# Minibinder variants against a YdhG-like domain protein

The target is a YdhG-like domain-containing protein from an Actinomycetes bacterium, possibly one domain of a longer chain. The binder is a 93-residue minibinder.

Target: MAKIPKEVANYYSSQSGIHKETLMEMRNRILELIPGATEIIKYSMPTFVHEGNEVAGLLANKNHIGYYPYSGSVISKFPEIEAKYTTSRGALHVPLGKPLAKSELKKLIKARISMCQEVRSEFDMSNYEEVDEEWRAIGLAAPARKALIDAKLYKVSDLRKISLEDLSNLHGMGKSAIARLKVVMHGKKITFRN

Starting binder: MSALVASGPDQGPEGADRVARELGDLDEDRVELIEFWIDKARDNPDDPEAQRFLALVLERVVELYGDSPALSPELLAEIREVIRESRERLRRR

Folding the sequences together gives this model.
């Protein structure tokens, strides 16, 4: 049984007639396409969230339902959809009584999710590279560097903050990485936390 | 409460402040939300609750983000014009 926040449920229950019919069908199709989606009110509209990212928004208008894709470039990826529907700034206009087909929604949603994953991956790489310089300099492989950064260890001297046992248990920290760290620590006279 | 605006239980200045602050750091996608609100206000001139609430949201956007480099002078002028239009519509009632 889906847990619907009160304010989201209130929005849909306040709708009537063909507006409600269109909104509810689009909502049902979106929930089928995004396993595990949560629903919130954000930016003054019902918003579907997947893995912490806004994926789609729905909002009634006088003469249409607005589908908000949370990025203008989502719609432009699909010229066949863009040509079929009127758009305004930031929204695709869905005619009343004609909810977007599940195949159309799948394209839009998949594109938005892929964008969010690409940006997150690009951002993770950027943050990682900005703070992992010392680990790169001593030749640690990427999994070990990420494990250290995620544990907030940025320099060899920071290894005083962690026990060898806890270091060994970090995901991505293998035997060869630990051996390399021990050599560098010995040369710098740094010891693990007891 | 207007079915055209999903603001939750507070359509006053506190609710408008909360909605405006949801923009966070402005980028191109978040600026599109401001444009979406402008168009929503203009497309629903006969909904006084929406007019009042969206004007409050946009007034707060100007207060929070009026000096932001992400907000072009042209868009800022459009925001101010829409606020004025909405206030005029409410006054005529």
């Amino acid at each position: 049984m889906a847990k619907i926040p009160k304010e989201v449920a209130n929005y849909y229950s306040s709708q009537s007639g063909i507006h409600k019919e269109t909104l509810m069908e689009m909502r049902n199709r979106i929930l089928e396409l995004i396993p595990g989606a949560t629903e919130i009110i954000k930016y003054s509209m019902p918003t579907f969230v997947h893995e912490g990212n806004e994926v789609a928004g729905l909002l009634a208008n006088k003469n249409h339902i607005g589908y908000y894709p949370y990025s203008g470039s989502v719609i432009s990826k699909f010229p066949e959809i863009e040509a079929k529907y009127t758009t305004s700034r930031g929204a695709l206009h869905v005619p009343l009584g004609k909810p977007l087909a599940k195949s159309e929604l799948k394209k839009l949603i998949k594109a938005r999710i892929s964008m969010c994953q690409e940006v997150r991956s690009e951002f993770d790489m950027s943050n990682y590279e900005e703070v992992d310089e010392e680990w790169r300099a001593i030749g640690l492989a990427a999994p070990a560097r990420k494990a250290l950064i995620d544990a907030k260890l940025y320099k060899v001297s920071d290894l005083r903050k962690i026990s060898l046992e806890d270091l060994s248990n970090l995901h991505g920290m293998g035997k060869s990485a630990i051996a390399r760290l021990k050599v560098v620590m010995h040369g710098k006279k740094i010891t693990f936390r007891n | 409460m207007s079915a055209l605006v999903a603001s939750g239980p507070d359509q006053g200045p506190e609710g408008a402040d909360r909605v405006a602050r949801e923009l966070g750091d402005l980028d191109e996608d978040r600026v599109e939300l401001i444009e979406f609100w402008i168009d929503k206000a203009r497309d629903n001139p006969d909904d006084p609750e929406a007019q009042r609430f969206l004007a409050l949201v946009l007034e707060r956007v100007v207060e929070l983000y009026g000096d932001s480099p992400a907000l072009s002078p042209e868009l800022l002028a459009e925001i101010r014009e829409v606020i004025r239009e909405s206030r005029e519509r409410l006054r005529r009632r």

No binding experiment stands behind this page: the structures and the effects of every swap are computed.

The site in the starting pose centres on target Tyr43, with strand residues Ile41, Lys42, Met45, Leu59, Ala60, Asn61 and Tyr68 around it and the positively charged loop residue Arg89 to one side. Binder helix 2 lies across much of this surface. Its Leu33, Phe36 and Trp37 supply nonpolar and aromatic contacts, while Glu35 and Asp39 sit by Arg89. Helix 1 adds Val19 and Glu22 at Tyr43, and the N-terminal loop reaches Tyr11, Ile41 and Ser44. Each variant below is compared with the parent sequence, meaning the best design up to that point.

1. The first variant is p.Glu35Gln, in helix 2, and it is predicted to impair binding severely. In the parent sequence, Glu35 lies against target Arg89, a pairing of opposite charges. Gln is almost the same size but neutral, so losing that attraction may contribute. The model finds no reliable placement for this variant, so its new contacts cannot be read. The parent sequence stays as it is.

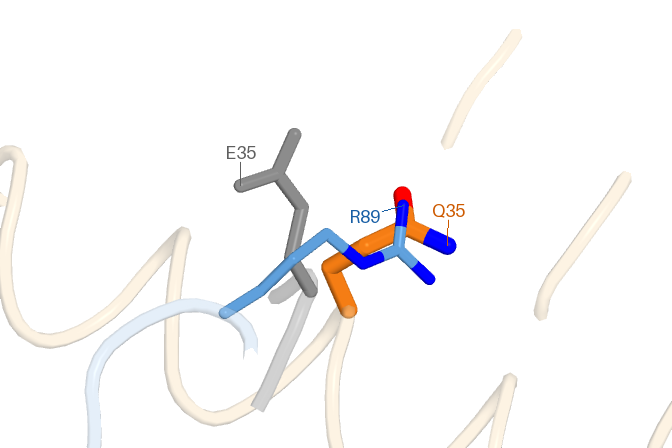
Close-up of p.Glu35Gln beside target Arg89, laid onto the earlier pose, with the old side chain gray, the new one orange and the target blue. Throughout, dashed lines are the polar contacts of just the one model drawn; the text follows the consensus of the predictions, so the two can differ.

2. p.Leu33Arg, also in helix 2, underperforms the parent sequence in silico by a wide margin. Leu33 rests against the rings of target Tyr43 and Tyr68. Arg puts a long, charged chain where a compact nonpolar one had been, and that probably suits this aromatic surface poorly. Again no trustworthy pose emerges, and the swap is dropped.

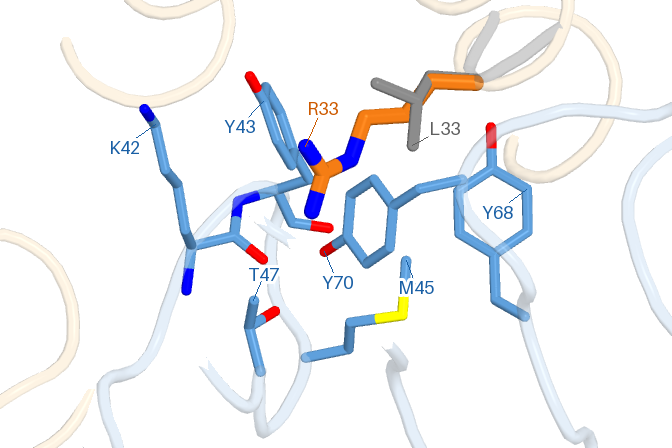
Close-up of p.Leu33Arg laid onto the earlier pose, near target Tyr43, Met45, Tyr68 and Tyr70.

3. p.Phe36Met is predicted to improve binding, and it becomes part of the parent sequence. Phe36, in the middle of helix 2, touches target Met45, Leu59 and Ala91. Met36 keeps the contact with Met45 and adds one with Tyr68, though those with Leu59 and Ala91 are no longer seen. A flexible, nonpolar side chain plausibly adapts well to this greasy patch. Elsewhere, binder Glu32 now touches target Gly90, and binder Arg42 no longer sits close to the like-charged Arg89.

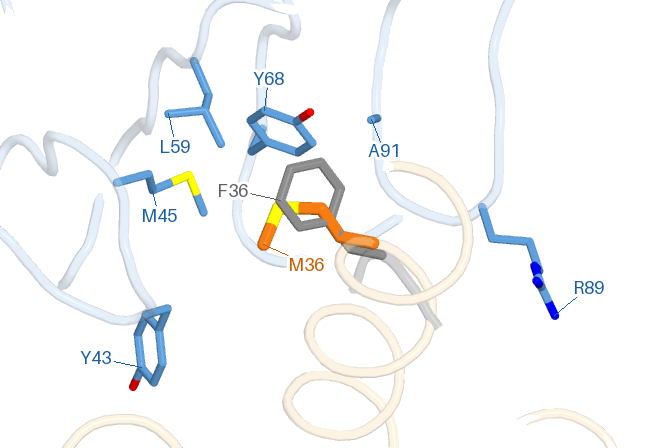
Close-up of p.Phe36Met with target Met45, Leu59, Tyr68 and Ala91.

4. With p.Gly24Ala, in the loop between helices 1 and 2, binding is predicted to weaken. Neither Gly24 nor Ala24 has a steady contact with the target, so any effect must be indirect. The whole pose shifts. Binder Arg18 gains a salt bridge with target Glu7, but Trp37 loses its hydrogen bond to the backbone of Tyr43, and Ala6 and Asp29 lose packing against Ile41 and Ser71. Gly allows backbone shapes that Ala does not, which may be why the loop resists the change. The parent sequence keeps Gly24.

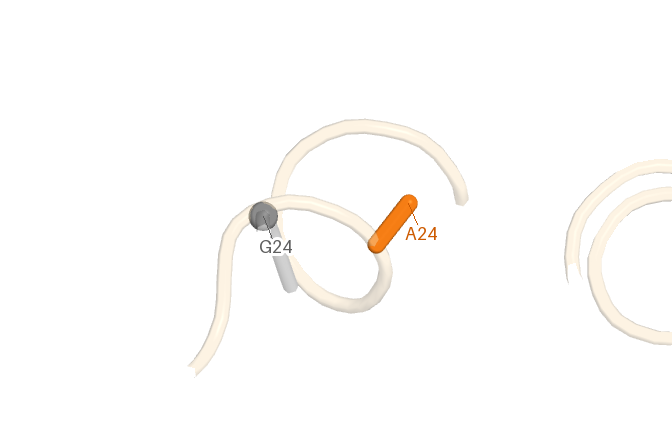
Close-up of p.Gly24Ala, with the old binder laid onto the new pose and no target residue near enough to be drawn.

5. p.Glu35Leu returns to the position beside Arg89, and its predicted binding is about level with the parent sequence. Leu35 still packs against target Arg89, presumably through the nonpolar part of the Arg side chain. This complicates the reading of p.Glu35Gln: Leu has no charge either, so lost charge alone cannot explain that earlier result. The contacts do not settle why the two neutral side chains differ. With no gain to show, Leu35 is not carried forward.

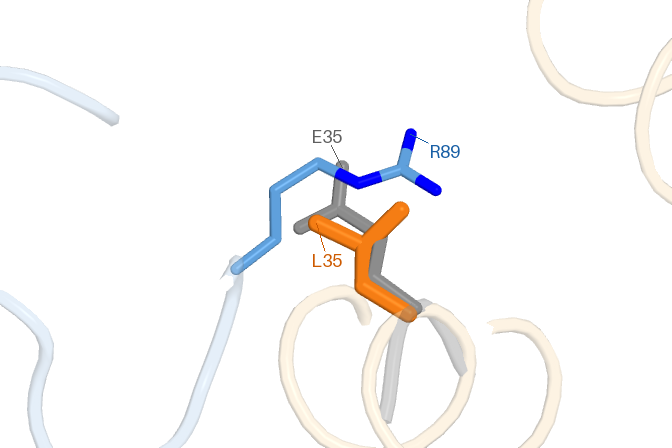
Close-up of p.Glu35Leu beside target Arg89, with the old binder laid onto the new pose.

6. p.Glu22Asn, in helix 1, is predicted to weaken binding drastically. Glu22 does two jobs in the parent sequence: it packs against target Lys42 and Tyr43, and its side chain hydrogen-bonds to the backbone of Tyr43. Asn is polar but shorter and uncharged, so it probably cannot replace Glu beside a positively charged Lys. The model gives no dependable pose, and Glu22 stays.

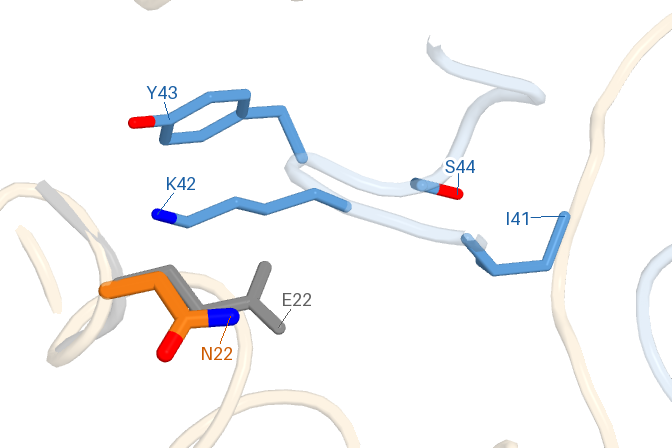
Close-up of p.Glu22Asn laid onto the earlier pose, near target Ile41, Lys42, Tyr43 and Ser44.

7. p.Leu33Ala outperforms the parent sequence in silico and is carried forward. Before the swap, Leu33 packs against target Tyr43 and Tyr70. Ala33 keeps the contact with Tyr43, and its backbone now hydrogen-bonds to Tyr68. The gain comes despite losses elsewhere: binder Arg30 gives up a salt bridge with Glu54, Glu32 its contact with Gly90, and Lys40 its hydrogen bond to Asn61. Together with the failure of Arg here, this suggests that a small, nonpolar side chain suits the crowded aromatic surface.

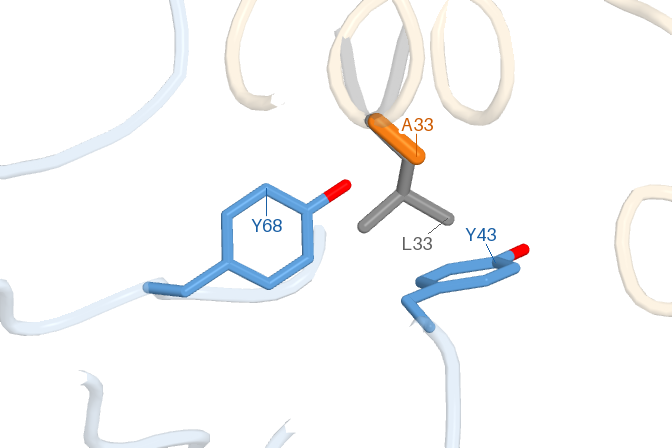
Close-up of p.Leu33Ala with target Tyr43 and Tyr68, the old binder laid onto the new pose.

8. p.Glu22Met tests helix 1 again and is predicted to impair binding by a large margin. Met is closer to Glu in length than Asn is, but it is nonpolar and cannot supply the side-chain hydrogen bond to the backbone of target Tyr43. Both replacements lack the negative charge, which fits a need for an acid next to Lys42. No reliable pose is found, so the parent sequence is unchanged.

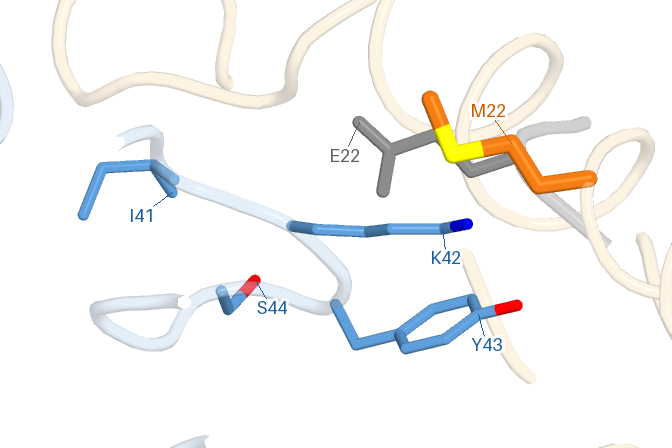
Close-up of p.Glu22Met near target Ile41, Lys42, Tyr43 and Ser44.

9. p.Met36Tyr underperforms badly in silico. Met36, carried forward from the earlier swap, here touches target Met45, Leu59 and Tyr68. Tyr is bulky and rigid like the original Phe, but it also brings a polar hydroxyl. Since Phe was tolerated at this position, the hydroxyl is the likelier problem against a mostly nonpolar patch. The variant has no confident placement, and Met36 remains.

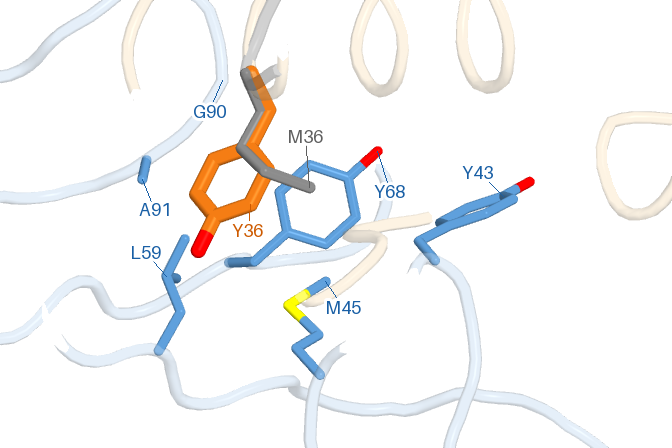
Close-up of p.Met36Tyr laid onto the earlier pose, near target Met45, Leu59 and Tyr68.

10. p.Asn44Trp, in the loop after helix 2, is predicted to bind about as well as the parent sequence. Asn44 hydrogen-bonds through its side chain to target Asn61 and to the backbone of Lys62. Trp44 gives up both bonds and instead lays a large aromatic surface against the same two residues. One kind of contact seems to make up for the other. Nearby, binder Asp43 gains a hydrogen bond to the backbone of Lys62, while Leu4 loses its contact with Ala60. Asn44 is kept.

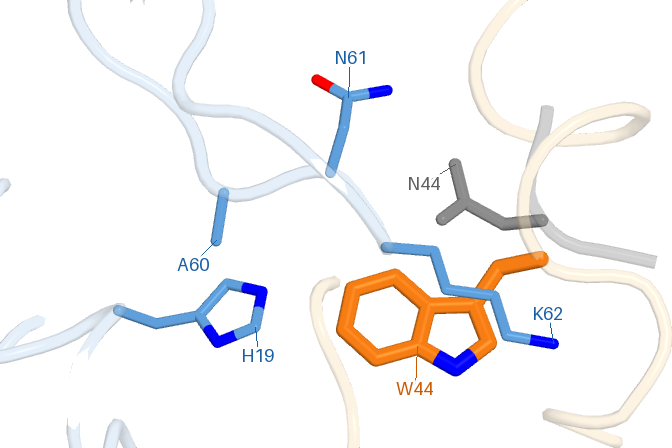
Close-up of p.Asn44Trp with target Ala60, Asn61 and Lys62.

11. p.Glu28Val, in the loop leading into helix 2, is predicted to weaken binding severely. By this stage the pose also reaches a second part of the target: Glu28 packs against Ala141, and its backbone bonds to the backbone of Gly139. Val28 has no steady contact with the target at all. Val is shorter, nonpolar and branched close to the backbone, so it may not support the same loop arrangement. The parent sequence keeps Glu28.

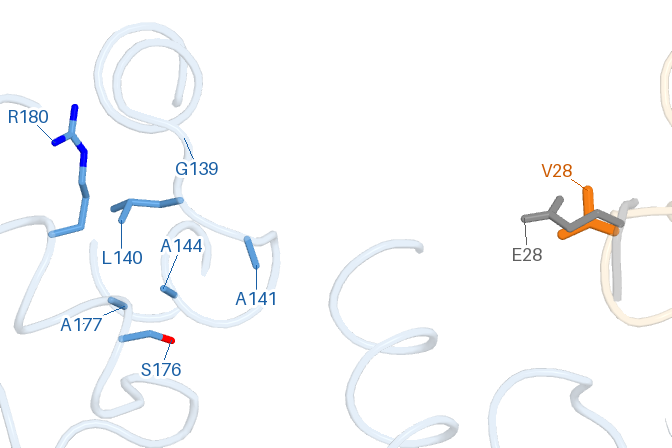
Close-up of p.Glu28Val near target Gly139, Leu140, Ala141, Ser176 and Arg180.

12. p.Lys40His, towards the end of helix 2, is predicted to strengthen binding and enters the parent sequence. Lys40 packs against target Leu59 and hydrogen-bonds to the backbone of Ala60. His40 keeps the Leu59 contact, gives up the bond to Ala60, and both packs against and hydrogen-bonds to Asn61. A compact aromatic ring that can also hydrogen-bond seems well matched to a nonpolar residue beside a polar one. The N-terminal loop loosens somewhat, with Ala3 losing its bond to Gln15 and Leu4 its contacts with Ala60 and Asn61.

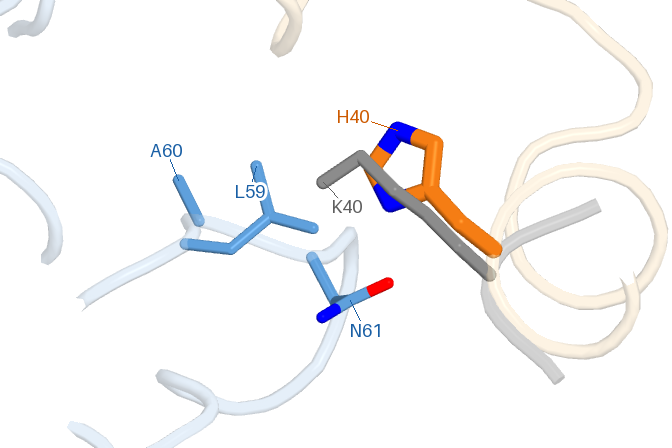
Close-up of p.Lys40His with target Leu59, Ala60 and Asn61.

13. For p.Leu23Ser, at the end of helix 1, the prediction is a steep loss of binding. Leu23 packs against target Tyr43. Ser is smaller and polar, so it offers little nonpolar surface to that ring, which probably matters here. The model no longer places the binder with confidence, and Leu23 stays.

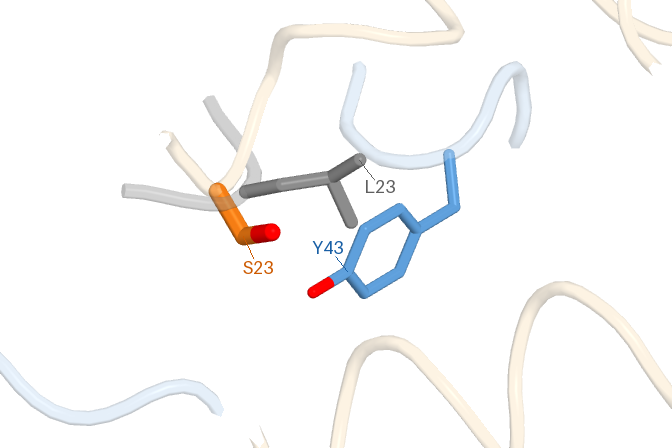
Close-up of p.Leu23Ser beside target Tyr43.

14. p.Ala70Leu, in a loop further along the binder, leaves predicted binding essentially unchanged. The backbone of Ala70 hydrogen-bonds to target Arg180. Leu70 loses that bond but packs against Gly139 and Arg180 with its larger nonpolar side chain. The neighbouring Pro69 loses its contacts with Ala137 and Ile138 and its own backbone bond to Arg180. Gains and losses appear to balance, and Ala70 is retained.

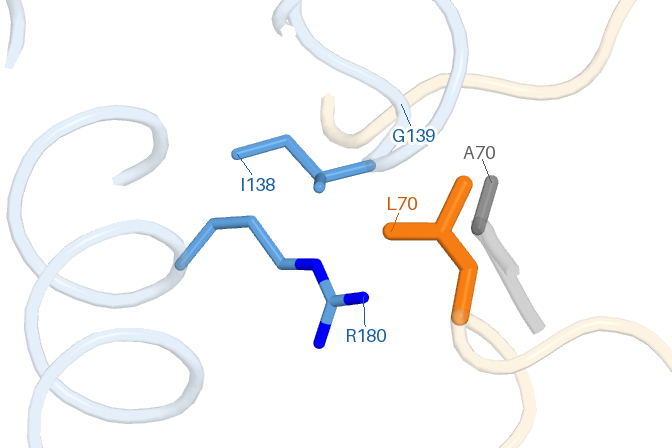
Close-up of p.Ala70Leu with target Ile138, Gly139 and Arg180.

15. p.Pro69Glu performs on a par with the parent sequence in silico. Pro69 packs against target Ala137 and Ile138, and its backbone hydrogen-bonds to Arg180. Glu69 keeps the backbone bond but loses the packing, as might be expected when a charged side chain replaces a nonpolar one. That packing therefore seems to add little to the prediction. Pro69 is kept.

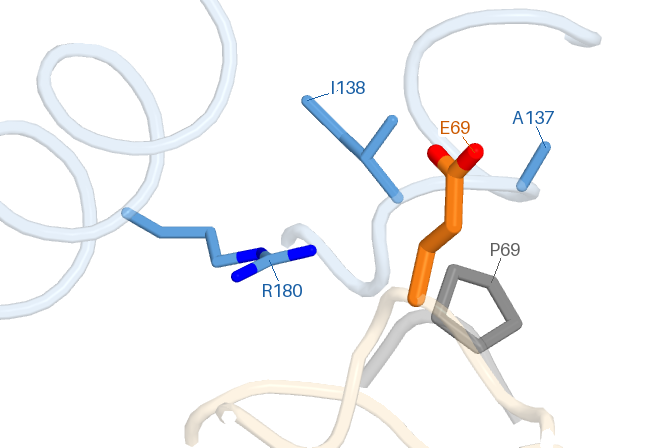
Close-up of p.Pro69Glu near target Ala137, Ile138 and Arg180.

16. p.Pro69Ser is also predicted to make no real difference to binding. Ser69 has no steady contact with the target, so even the backbone bond to Arg180 is gone. Binder Glu28 also loses its bond to Gly139 and its contact with Leu140, while Ala3 and Leu4 regain contacts with Gln15, Ala60 and Asn61. Those regained contacts may offset the losses, though the model does not show this directly. The parent sequence is unchanged.

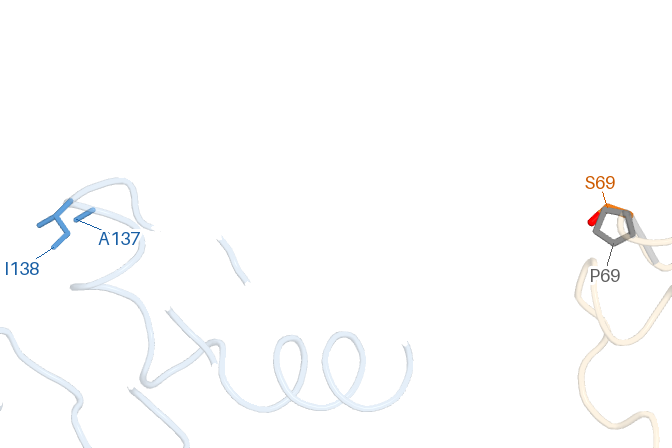
Close-up of p.Pro69Ser near target Ala137 and Ile138.

The best design overall carries p.Leu33Ala + p.Phe36Met + p.Lys40His, and its predicted binding is far better than that of the starting binder.

Final binder: MSALVASGPDQGPEGADRVARELGDLDEDRVEAIEMWIDHARDNPDDPEAQRFLALVLERVVELYGDSPALSPELLAEIREVIRESRERLRRR

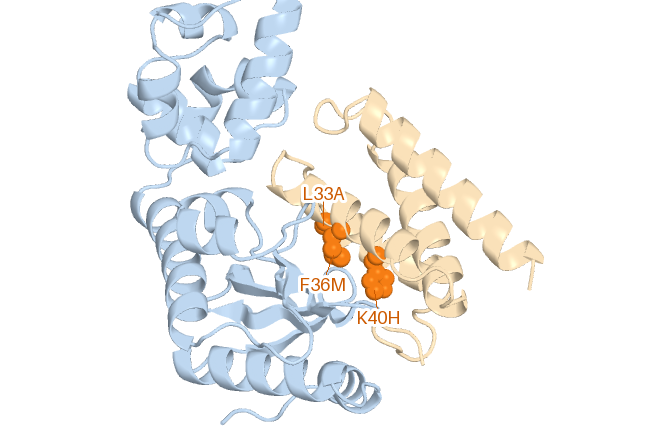
The whole final complex, with the target pale blue, the binder pale orange and the side chains that differ from the start as orange spheres.

What this target wants from a binder

The predictions favor a binder built around target Tyr43. Position 22 calls for Glu: both neutral replacements fail, which fits a need for negative charge near Lys42 and a side-chain bond to the Tyr43 backbone. Position 23 favors a nonpolar side chain such as Leu over a small polar one.

On helix 2, position 33 does best with small, nonpolar Ala, while a long charged side chain is best avoided. Position 36 wants a nonpolar side chain against Met45 and its neighbours. Met is preferred to Phe, and Tyr is heavily penalized. Position 40 favors His, which can pack on Leu59 and hydrogen-bond to Asn61.

Position 35, beside Arg89, is less clear. Glu and Leu score alike and Gln does badly, so neither charge nor its absence gives a simple rule. Gly24 and Glu28 are better left alone in the connecting loop, although only one replacement was tried at each.

Positions 44, 69 and 70 look more forgiving. The swaps tried there change local contacts without a clear change in predicted binding, so they offer room to vary the sequence more than a route to tighter binding. Counting contacts is also a poor guide by itself: p.Leu33Ala loses several and is still predicted to bind better.